Target, the YchJ-like middle NTF2-like domain-containing protein from a Rhodospirillaceae bacterium: MNGCPCGSGAVIEVCCGPIVDGKVLALTAEALMRSRYTAFVLGDLVHIERTYAQEKRELGKTSSFERDIEWVKLEILDKVGGGKEAATGIVEFAAHYQLNGRKGVHHERSNFRRDRGCWVYVDGECLENVQVANIKIGRNALCPCGSGTKFKKCCGK

Starting binder, a minibinder of 75 residues: MIKYFEITLRDPKGEEASFIVRVDTDIDSQLVKAELGDKKIDLHVIPSLDGKSLLAIPMSFGKPPKYEVKTKLLN

Predicted starting complex, target first:
């Protein structure tokens, strides 16, 4: 199990490790995406902040994902641009995880660009839509469970 | 089995919203799109194996969102 977490088939020391450590620049948008995934798996939040587009950065601490999440594999599903000579790129990926004995997939289509020679992550869109959250429930609104009482006196206690 | 959960999100500035989500507890995870203020949030909702509790995880591979998340099974 010495392979890089990103699933490239190479060991981390010649794949994502040097990029996460800041010793080597990612040459492509895909390489950057793989390195950011690996950084999330390892909890290396410095790499995540350092490779995020500057206008997207927020003051304050960068957070890791839910502590108990287990990342299982990364699949690169599509690439548009993002080569060694490109200024921009798109990487679509599926990150598979396990949590609470359940399986999940984060499917994202993400935008990358090159800032002063360095690839950075700009933003991304999650592609699976199962439902839109119902609605904001006021404490005095009728409870959606169908009890006929106010939310604050039923499910909102 | 279909169950309803309340999810409460609170951002670091203290802004808070609650939502009701319909969850099929036989599905391992589902995506829910929610809003807090003007922010759109992708939540992965993962029921426990017994279907009595739910984890709701805001997820983005940009910078993981910093929300406090609470869930409650509705009657």
């Amino acid at each position: 199990m010495n392979g890089c977490p990103c699933g490239s088939g190479a060991v981390i020391e010649v794949c994502c490790g040097p990029i996460v450590d800041g010793k080597v620049l990612a040459l492509t948008a895909e390489a950057l995406m793989r390195s950011r995934y690996t950084a999330f798996v390892l909890g290396d939040l410095v790499h995540i902040e350092r490779t995020y587009a500057q206008e997207k950065r927020e003051l304050g601490k960068t957070s890791s994902f839910e502590r108990d999440i287990e990342w299982v594999k990364l699949e690169i599903l599509d690439k548009v641009g993002g080569g060694k000579e490109a200024a921009t790129g798109i990487v679509e990926f599926a990150a598979h995880y396990q949590l609470n004995g359940r399986k999940g997939v984060h499917h994202e289509r993400s935008n990358f660009r090159r800032d002063r020679g360095c690839w950075v992550y700009v933003d991304g869109e999650c592609l699976e839509n199962v439902q839109v959250a119902n609605i904001k429930i006021g404490r005095n609104a009728l409870c959606p469970c169908g009890s006929g009482t106010k939310f604050k006196k039923c499910c909102g206690k | 089995m279909i169950k309803y959960f309340e999810i409460t999100l609170r951002d670091p500035k203290g802004e808070e919203a609650s939502f009701i989500v319909r969850v099929d507890t036989d599905i391992d995870s589902q995506l829910v799109k929610a809003e807090l203020g003007d922010k759109k949030i992708d939540l992965h909702v993962i029921p426990s194996l017994d279907g009595k509790s739910l984890l709701a995880i805001p997820m983005s591979f940009g910078k993981p969102p910093k929300y406090e998340v609470k869930t409650k099974l509705l009657n």

The site centers on a hydrophobic pocket between the target's helices and strands, lined by Tyr37, Phe40, Trp71, Phe93, Ala95 and His106. Beside it lie the target's Tyr97, Leu99 and Arg102, and the binder also follows a long target loop through Cys126, Ala133 and Ile137.

All structures here are modeled, so read every effect on binding as a prediction, never a measurement. Each variant changes binder residues and is compared with the parent sequence, the best design so far.

## Variant 1: position 61

What is your call on Phe61→Leu: keep, cut or indifferent?

Result: Cut; predicted binding worsens. Phe61 reaches from a binder loop into the pocket. Leucine still touches the target's Phe40, Trp71, Phe93 and His106, but loses Tyr37, Phe65, Ala95 and a backbone hydrogen bond to Arg36. The smaller side chain probably underfills this aromatic space.

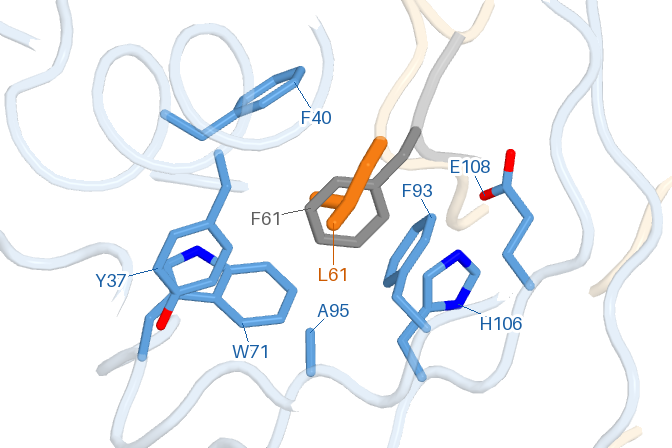
Phe61→Leu among target Phe40, Trp71, Phe93 and His106, with the old side chain gray, the new one orange and target residues blue. Throughout, dashed lines are the polar contacts of just the one model drawn; only those that persist from model to model count as bonds in the text.

## Variant 2: positions 16, 26 and 49

Are Glu16→Phe, Asp26→Asn and Leu49→Asp together harmful or helpful?

Result: Harmful, the prediction suggests. Strand position 16 has no steady target contact either way. In the loops, Asp26 grazes target Arg102 and Leu49 packs against it, while neither replacement keeps hold. Binder Asp28 also loses its salt bridge to that arginine. A looser grip on Arg102 may be the cost, though no single change can be blamed.

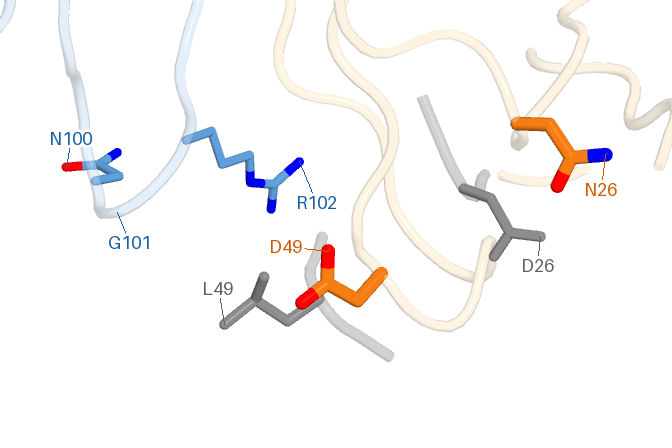
Leu49→Asp and Asp26→Asn near target Asn100, Gly101 and Arg102.

## Variant 3: position 72

Should we worry that Lys72→Ala might wreck binding?

Result: No, it seems to leave predicted binding alone. Lys72, on the binder's last strand, only brushes target Lys157, and alanine makes no steady contact. There is apparently little to lose, and the parent sequence stays.

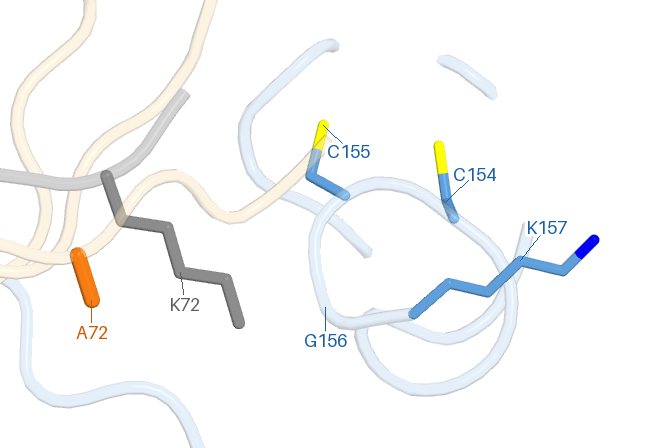
Lys72→Ala near target Cys155, Gly156 and Lys157.

## Variant 4: position 55

Would you keep Leu55→Tyr, cut it or call it indifferent?

Result: Keep; predicted binding improves. On the binder's fifth strand, tyrosine preserves leucine's packing against target Leu99 and Asn100 and adds a hydrogen bond to Asn100. Nearby, binder Ile46 picks up target Leu99, while binder Ile57 shifts from it to target Ile69. A ring with a polar tip plausibly suits this half-greasy, half-polar patch. Tyr55 joins the parent sequence.

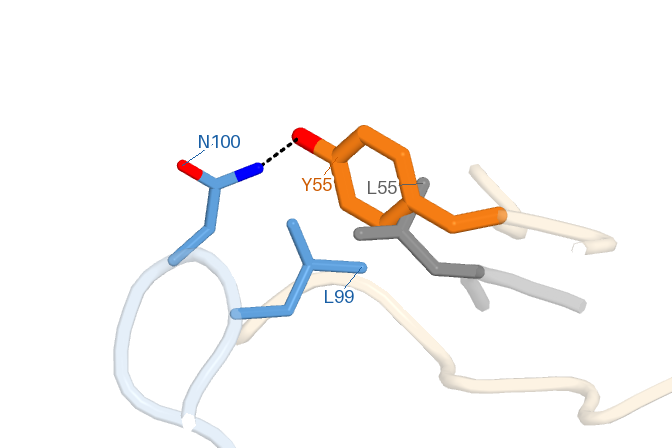
Leu55→Tyr beside target Leu99 and Asn100.

## Variant 5: position 21

Does Val21→Leu harm or help?

Result: Neither, by the prediction. Val21, on the second strand, makes only glancing contact with target Gln131 and Ala133, and leucine finds no steady partner. The extra carbon seems to buy nothing, so valine remains.

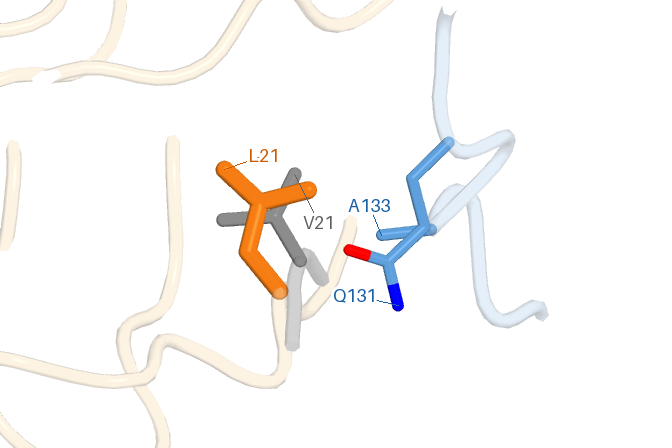
Val21→Leu near target Gln131 and Ala133.

## Variant 6: positions 46, 60 and 66

Is there reason to fear Ile46→Phe, Ser60→Gly and Lys66→Glu in combination?

Result: Yes, binding is predicted to worsen sharply. Phe46, on the fourth strand, meets the same target Tyr97, Leu99 and Arg102 as isoleucine, but binder His44 loses its packing on Tyr97 and its hydrogen bond to target His106. In the loop, Gly60 touches the target as lightly as serine, and Glu66 gives up a hydrogen bond to the backbone of target Lys61. Crowding by the ring or a floppier loop could contribute; this variant cannot separate them.

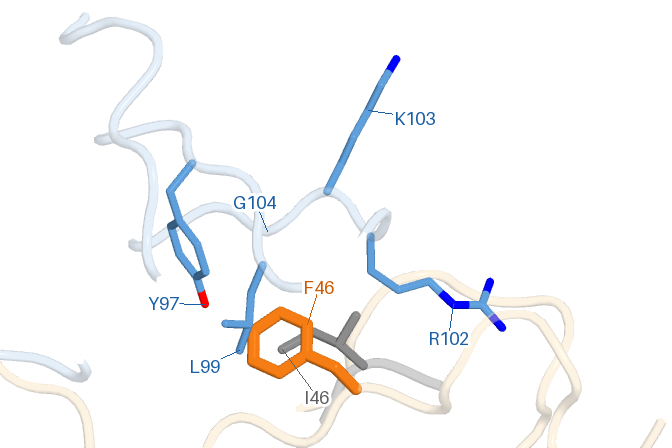
Ile46→Phe against target Tyr97, Leu99 and Arg102.

## Variant 7: position 61

Keep, cut or indifferent: where does Phe61→His belong?

Result: Cut; predicted binding falls steeply. Histidine loses all of phenylalanine's pocket packing and rests on target Tyr121, keeping the backbone hydrogen bond to target Glu108. Although aromatic, it is smaller and much more polar, which likely makes it a poor match for the hydrophobic lining.

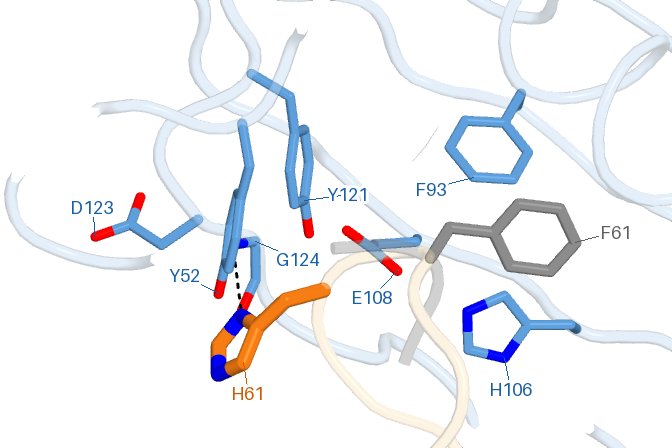
Phe61→His with target Phe93, His106, Glu108 and Tyr121.

## Variant 8: position 60

Is Ser60→Tyr harmful or helpful?

Result: Harmful, according to the model. Ser60 skims target Phe65, Glu108 and Tyr121, whereas tyrosine packs on target Cys126. Meanwhile binder Gly62 loses its backbone hydrogen bond to target Tyr121, and binder Pro64 comes off target Phe40. The bulky ring may win its contact by unseating the loop.

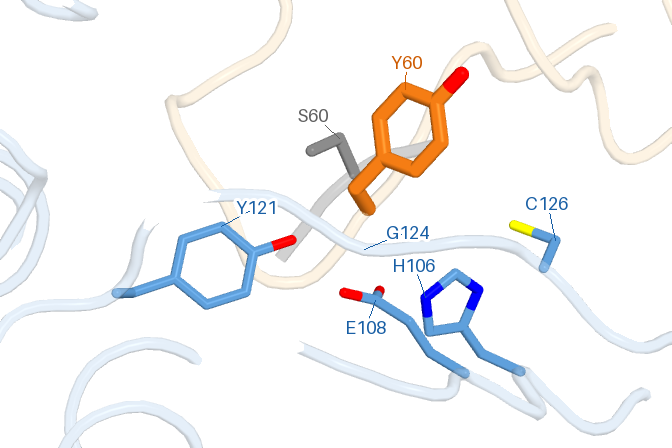
Ser60→Tyr near target Glu108, Tyr121 and Cys126.

## Variant 9: position 26

Might Asp26→Glu spoil binding?

Result: No, modeled binding hardly moves. Both acids sit in a loop with only fleeting contact to target Arg102. The longer side chain forms no salt bridge, and the parent sequence keeps aspartate.

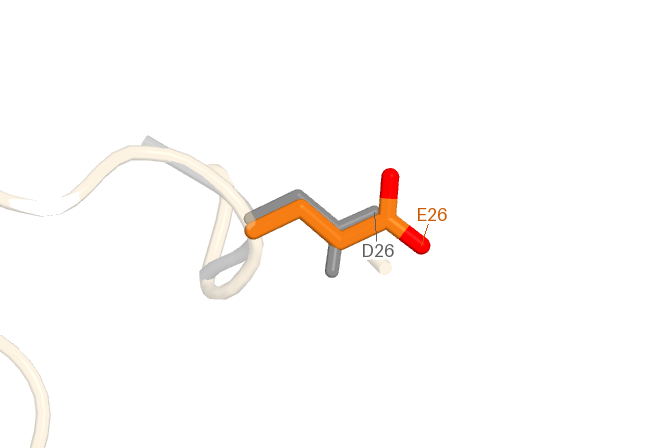
Asp26→Glu, with no target residue close enough to be drawn.

## Variant 10: positions 31, 34 and 61

What is your verdict on Leu31→Tyr, Ala34→Ser and Phe61→Tyr: keep, cut or indifferent?

Result: Cut; predicted binding is far worse. On the third strand, Tyr31 still packs on target Cys126 and Glu128 but loses backbone pairing with Gln131, while position 34 remains marginal. Tyr61 retains the pocket packing without the backbone hydrogen bonds to target Arg36 and Glu108. Burying its hydroxyl could be costly, but the other changes may share the blame.

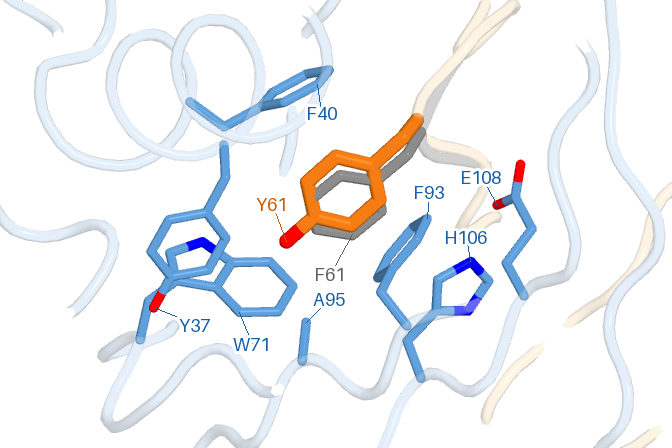
Phe61→Tyr among target Tyr37, Phe40, Trp71 and Phe93.

## Variant 11: position 19

Will Phe19→Val hurt or help?

Result: Neither, the prediction suggests. This second-strand position trades packing on target Ala133 for packing on Asn134. A large ring seems unnecessary against this stretch of target loop, though with no gain, Phe19 stays.

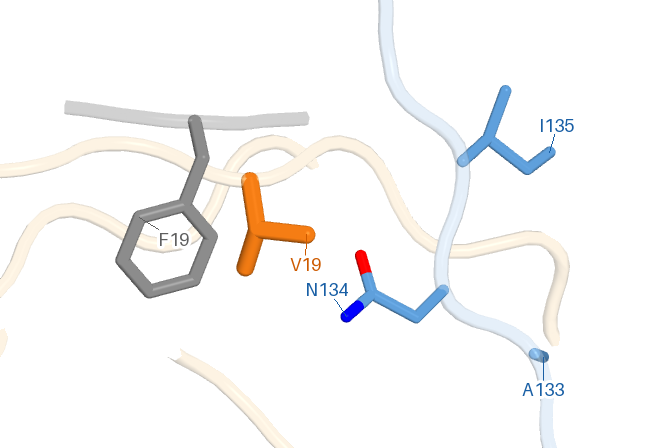
Phe19→Val beside target Ala133 and Asn134.

## Variant 12: positions 19, 22 and 55

Should Phe19→Leu, Arg22→Ile and Tyr55→Leu together make us nervous?

Result: No, predicted binding is about level. Leu19 leaves target Ala133 and only grazes Asn134. On the same strand, Ile22 replaces a backbone hydrogen bond to target Gln131 with packing on Ile135. Leu55 holds target Leu99 but loses Asn100. That new packing might offset the loss, or the bond to Asn100 may matter less than it first appeared. The parent sequence keeps Tyr55.

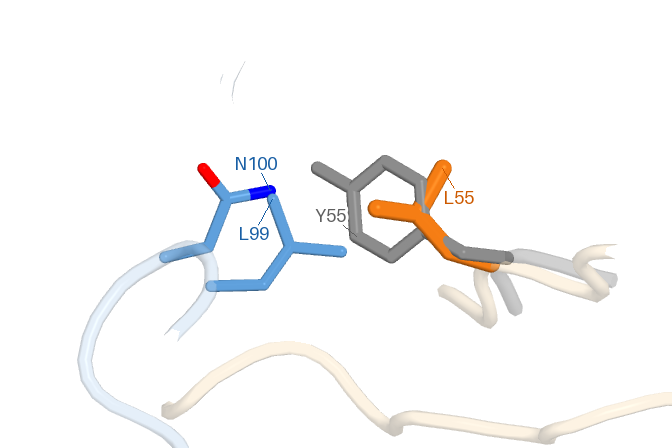
Tyr55→Leu beside target Leu99 and Asn100.

## Variant 13: position 20

Do we keep Ile20→Met, cut it or shrug?

Result: Shrug; predicted binding is flat. From the second strand, methionine covers target Ile137 and Phe151 as isoleucine does, and also reaches Pro144. This nonpolar patch seems to accept either shape, so Ile20 stays.

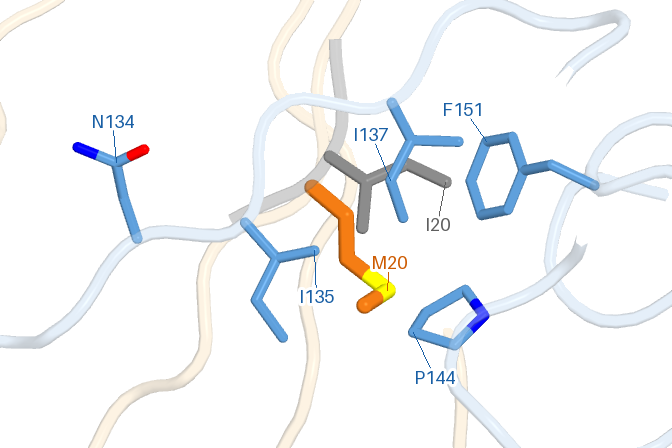
Ile20→Met against target Ile137, Pro144 and Phe151.

## Variant 14: position 44

Is His44→Arg a harm or a help?

Result: A large harm, as modeled. His44, on the fourth strand, both packs against and hydrogen-bonds to target Tyr97 and His106. Arginine gains a salt bridge to target Glu128 but loses the bond to Tyr97 and the packing on His106. Binder Met59 and Phe61 also lose touch with target Phe65. A compact polar ring probably fits here in a way that a long, charged chain cannot.

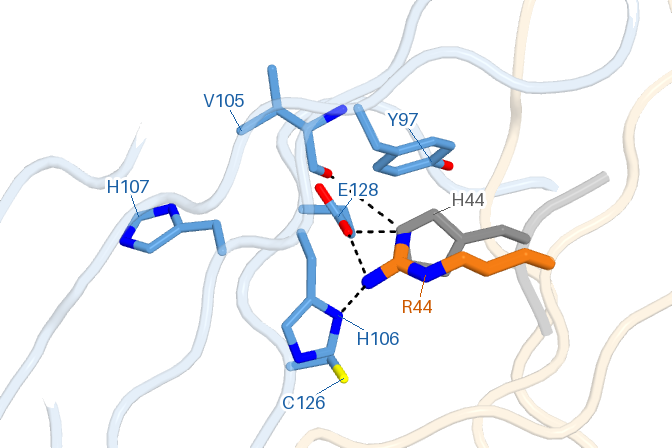
His44→Arg among target Tyr97, His106 and Glu128.

## Variant 15: positions 20, 30 and 46

Could Ile20→His, Gln30→Asn and Ile46→Glu together wreck binding?

Result: Yes, the prediction is far worse. The model cannot place this binder with confidence, so its new contacts are unknown. In the parent sequence, Ile20 covers target Ile137 and Phe151, Ile46 lies on target Tyr97, Leu99 and Arg102, and Gln30 merely brushes target Gln131. Making those isoleucines polar is a plausible but unisolated cause.

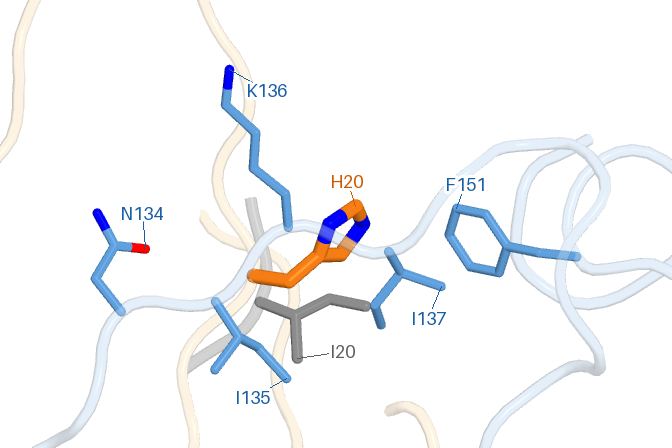
Ile20→His with target Ile135, Ile137 and Phe151.

## Variant 16: positions 25, 28 and 57

How would you call Thr25→Ile, Asp28→Trp and Ile57→Val: keep, cut or indifferent?

Result: Cut; predicted binding drops greatly, and no reliable bound arrangement emerges. In the parent sequence, loop residues Thr25 and Asp28 hold target Arg102 by a backbone hydrogen bond and a salt bridge, while strand residue Ile57 packs on target Glu66 and Ile69. Tryptophan cannot supply the acid's charge, but without dependable contacts the cause remains open.

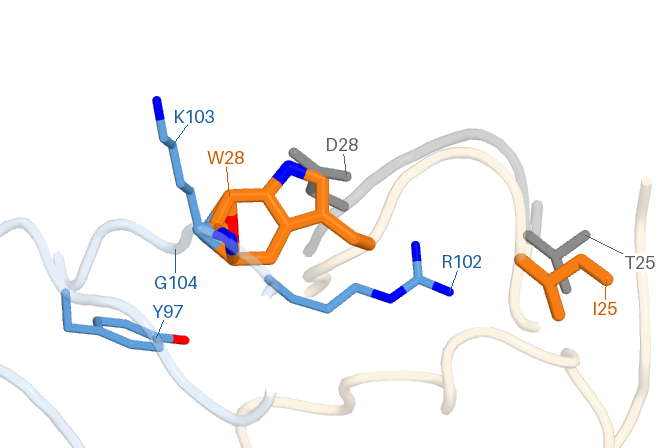
Asp28→Trp and Thr25→Ile with target Tyr97, Arg102 and Lys103.

## Variant 17: position 20

Harmful or helpful: which is Ile20→Leu?

Result: Neither, as far as the model shows. Leucine keeps target Ile137, exchanges Phe151 for Pro144 and pairs its backbone with Ile135. As with methionine, staying hydrophobic appears sufficient, and the parent sequence is unchanged.

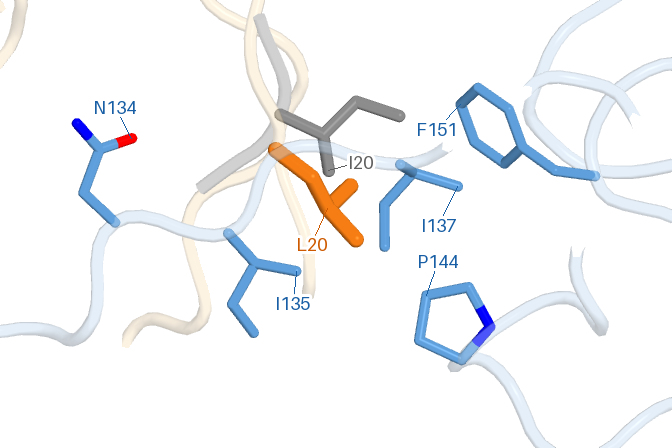
Ile20→Leu among target Ile135, Ile137, Pro144 and Phe151.

## Variant 18: positions 27, 35 and 63

Should we worry about combining Ile27→Lys, Glu35→Pro and Lys63→Gln?

Result: No, they are predicted to enhance binding. Loop position 27 goes from grazing target Arg102 to making a backbone hydrogen bond with it. Pro35, on the third strand, packs on target Asn134, where glutamate had no steady contact. Gln63, near the pocket, trades a salt bridge with target Glu49 for hydrogen bonds to Thr62 and the backbone of Glu58, which suits an amide that can both donate and accept.

Elsewhere, binder Lys13 gains a salt bridge to target Glu58, while binder Asp28 loses its bridge to target Arg102. No single change can claim the credit, and all three enter the parent sequence.

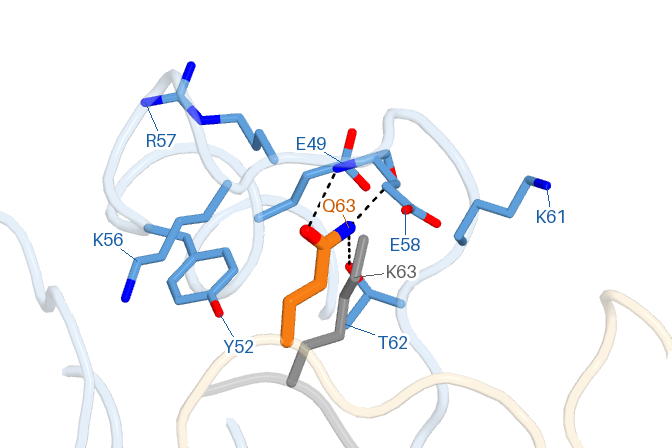
Lys63→Gln near target Glu49, Tyr52, Glu58 and Thr62.

## Variant 19: position 22

What is your call on Arg22→Lys: keep, cut or indifferent?

Result: Indifferent; predicted binding is flat. Arg22 has no steady target contact in this parent sequence, and lysine makes a backbone hydrogen bond to target Gln131. The swap preserves the charge and the bond seems to add little, so arginine stays.

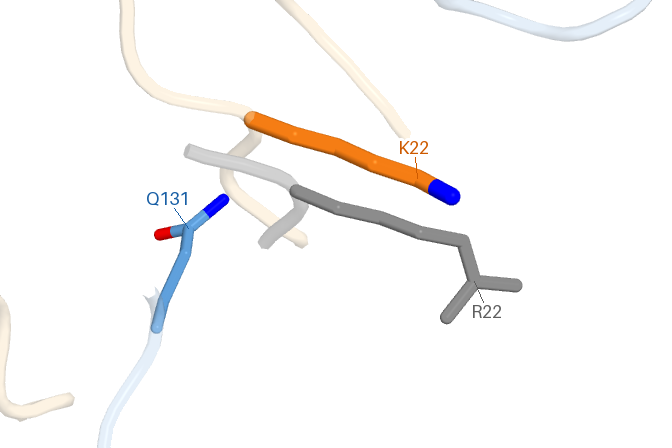
Arg22→Lys near target Gln131.

## The best design

Variant 18 is the best overall: MIKYFEITLRDPKGEEASFIVRVDTDKDSQLVKAPLGDKKIDLHVIPSLDGKSLYAIPMSFGQPPKYEVKTKLLN

It carries Ile27→Lys, Glu35→Pro, Leu55→Tyr and Lys63→Gln. Its interface is modeled with confidence, and its predicted binding is far better than that of the starting binder.

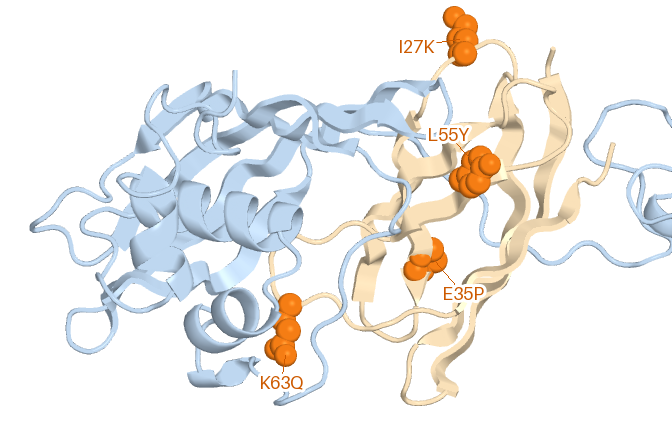
The whole final complex, target pale blue and binder pale orange, with side chains that differ from the start as orange spheres.

## What this target wants

The predictions favor phenylalanine at binder position 61, filling the pocket around target Phe40, Trp71 and Phe93, with a small residue such as serine at 60. They favor histidine at 44, bonded to target Tyr97 and His106, and tyrosine at 55, against target Leu99 and Asn100. Lys27, Pro35 and Gln63 are favored as a set.

Position 20 accepts isoleucine, leucine or methionine. Ile46 and the loop residues around target Arg102 look worth preserving, although that evidence comes from combined changes. Positions 19, 21, 22, 26 and 72 tolerate the single changes tried.

The predictions argue against smaller or more polar side chains at 61, bulk at 60 and arginine at 44. In these models, a new contact or salt bridge is a poor bargain when it disturbs the fit in and around the pocket.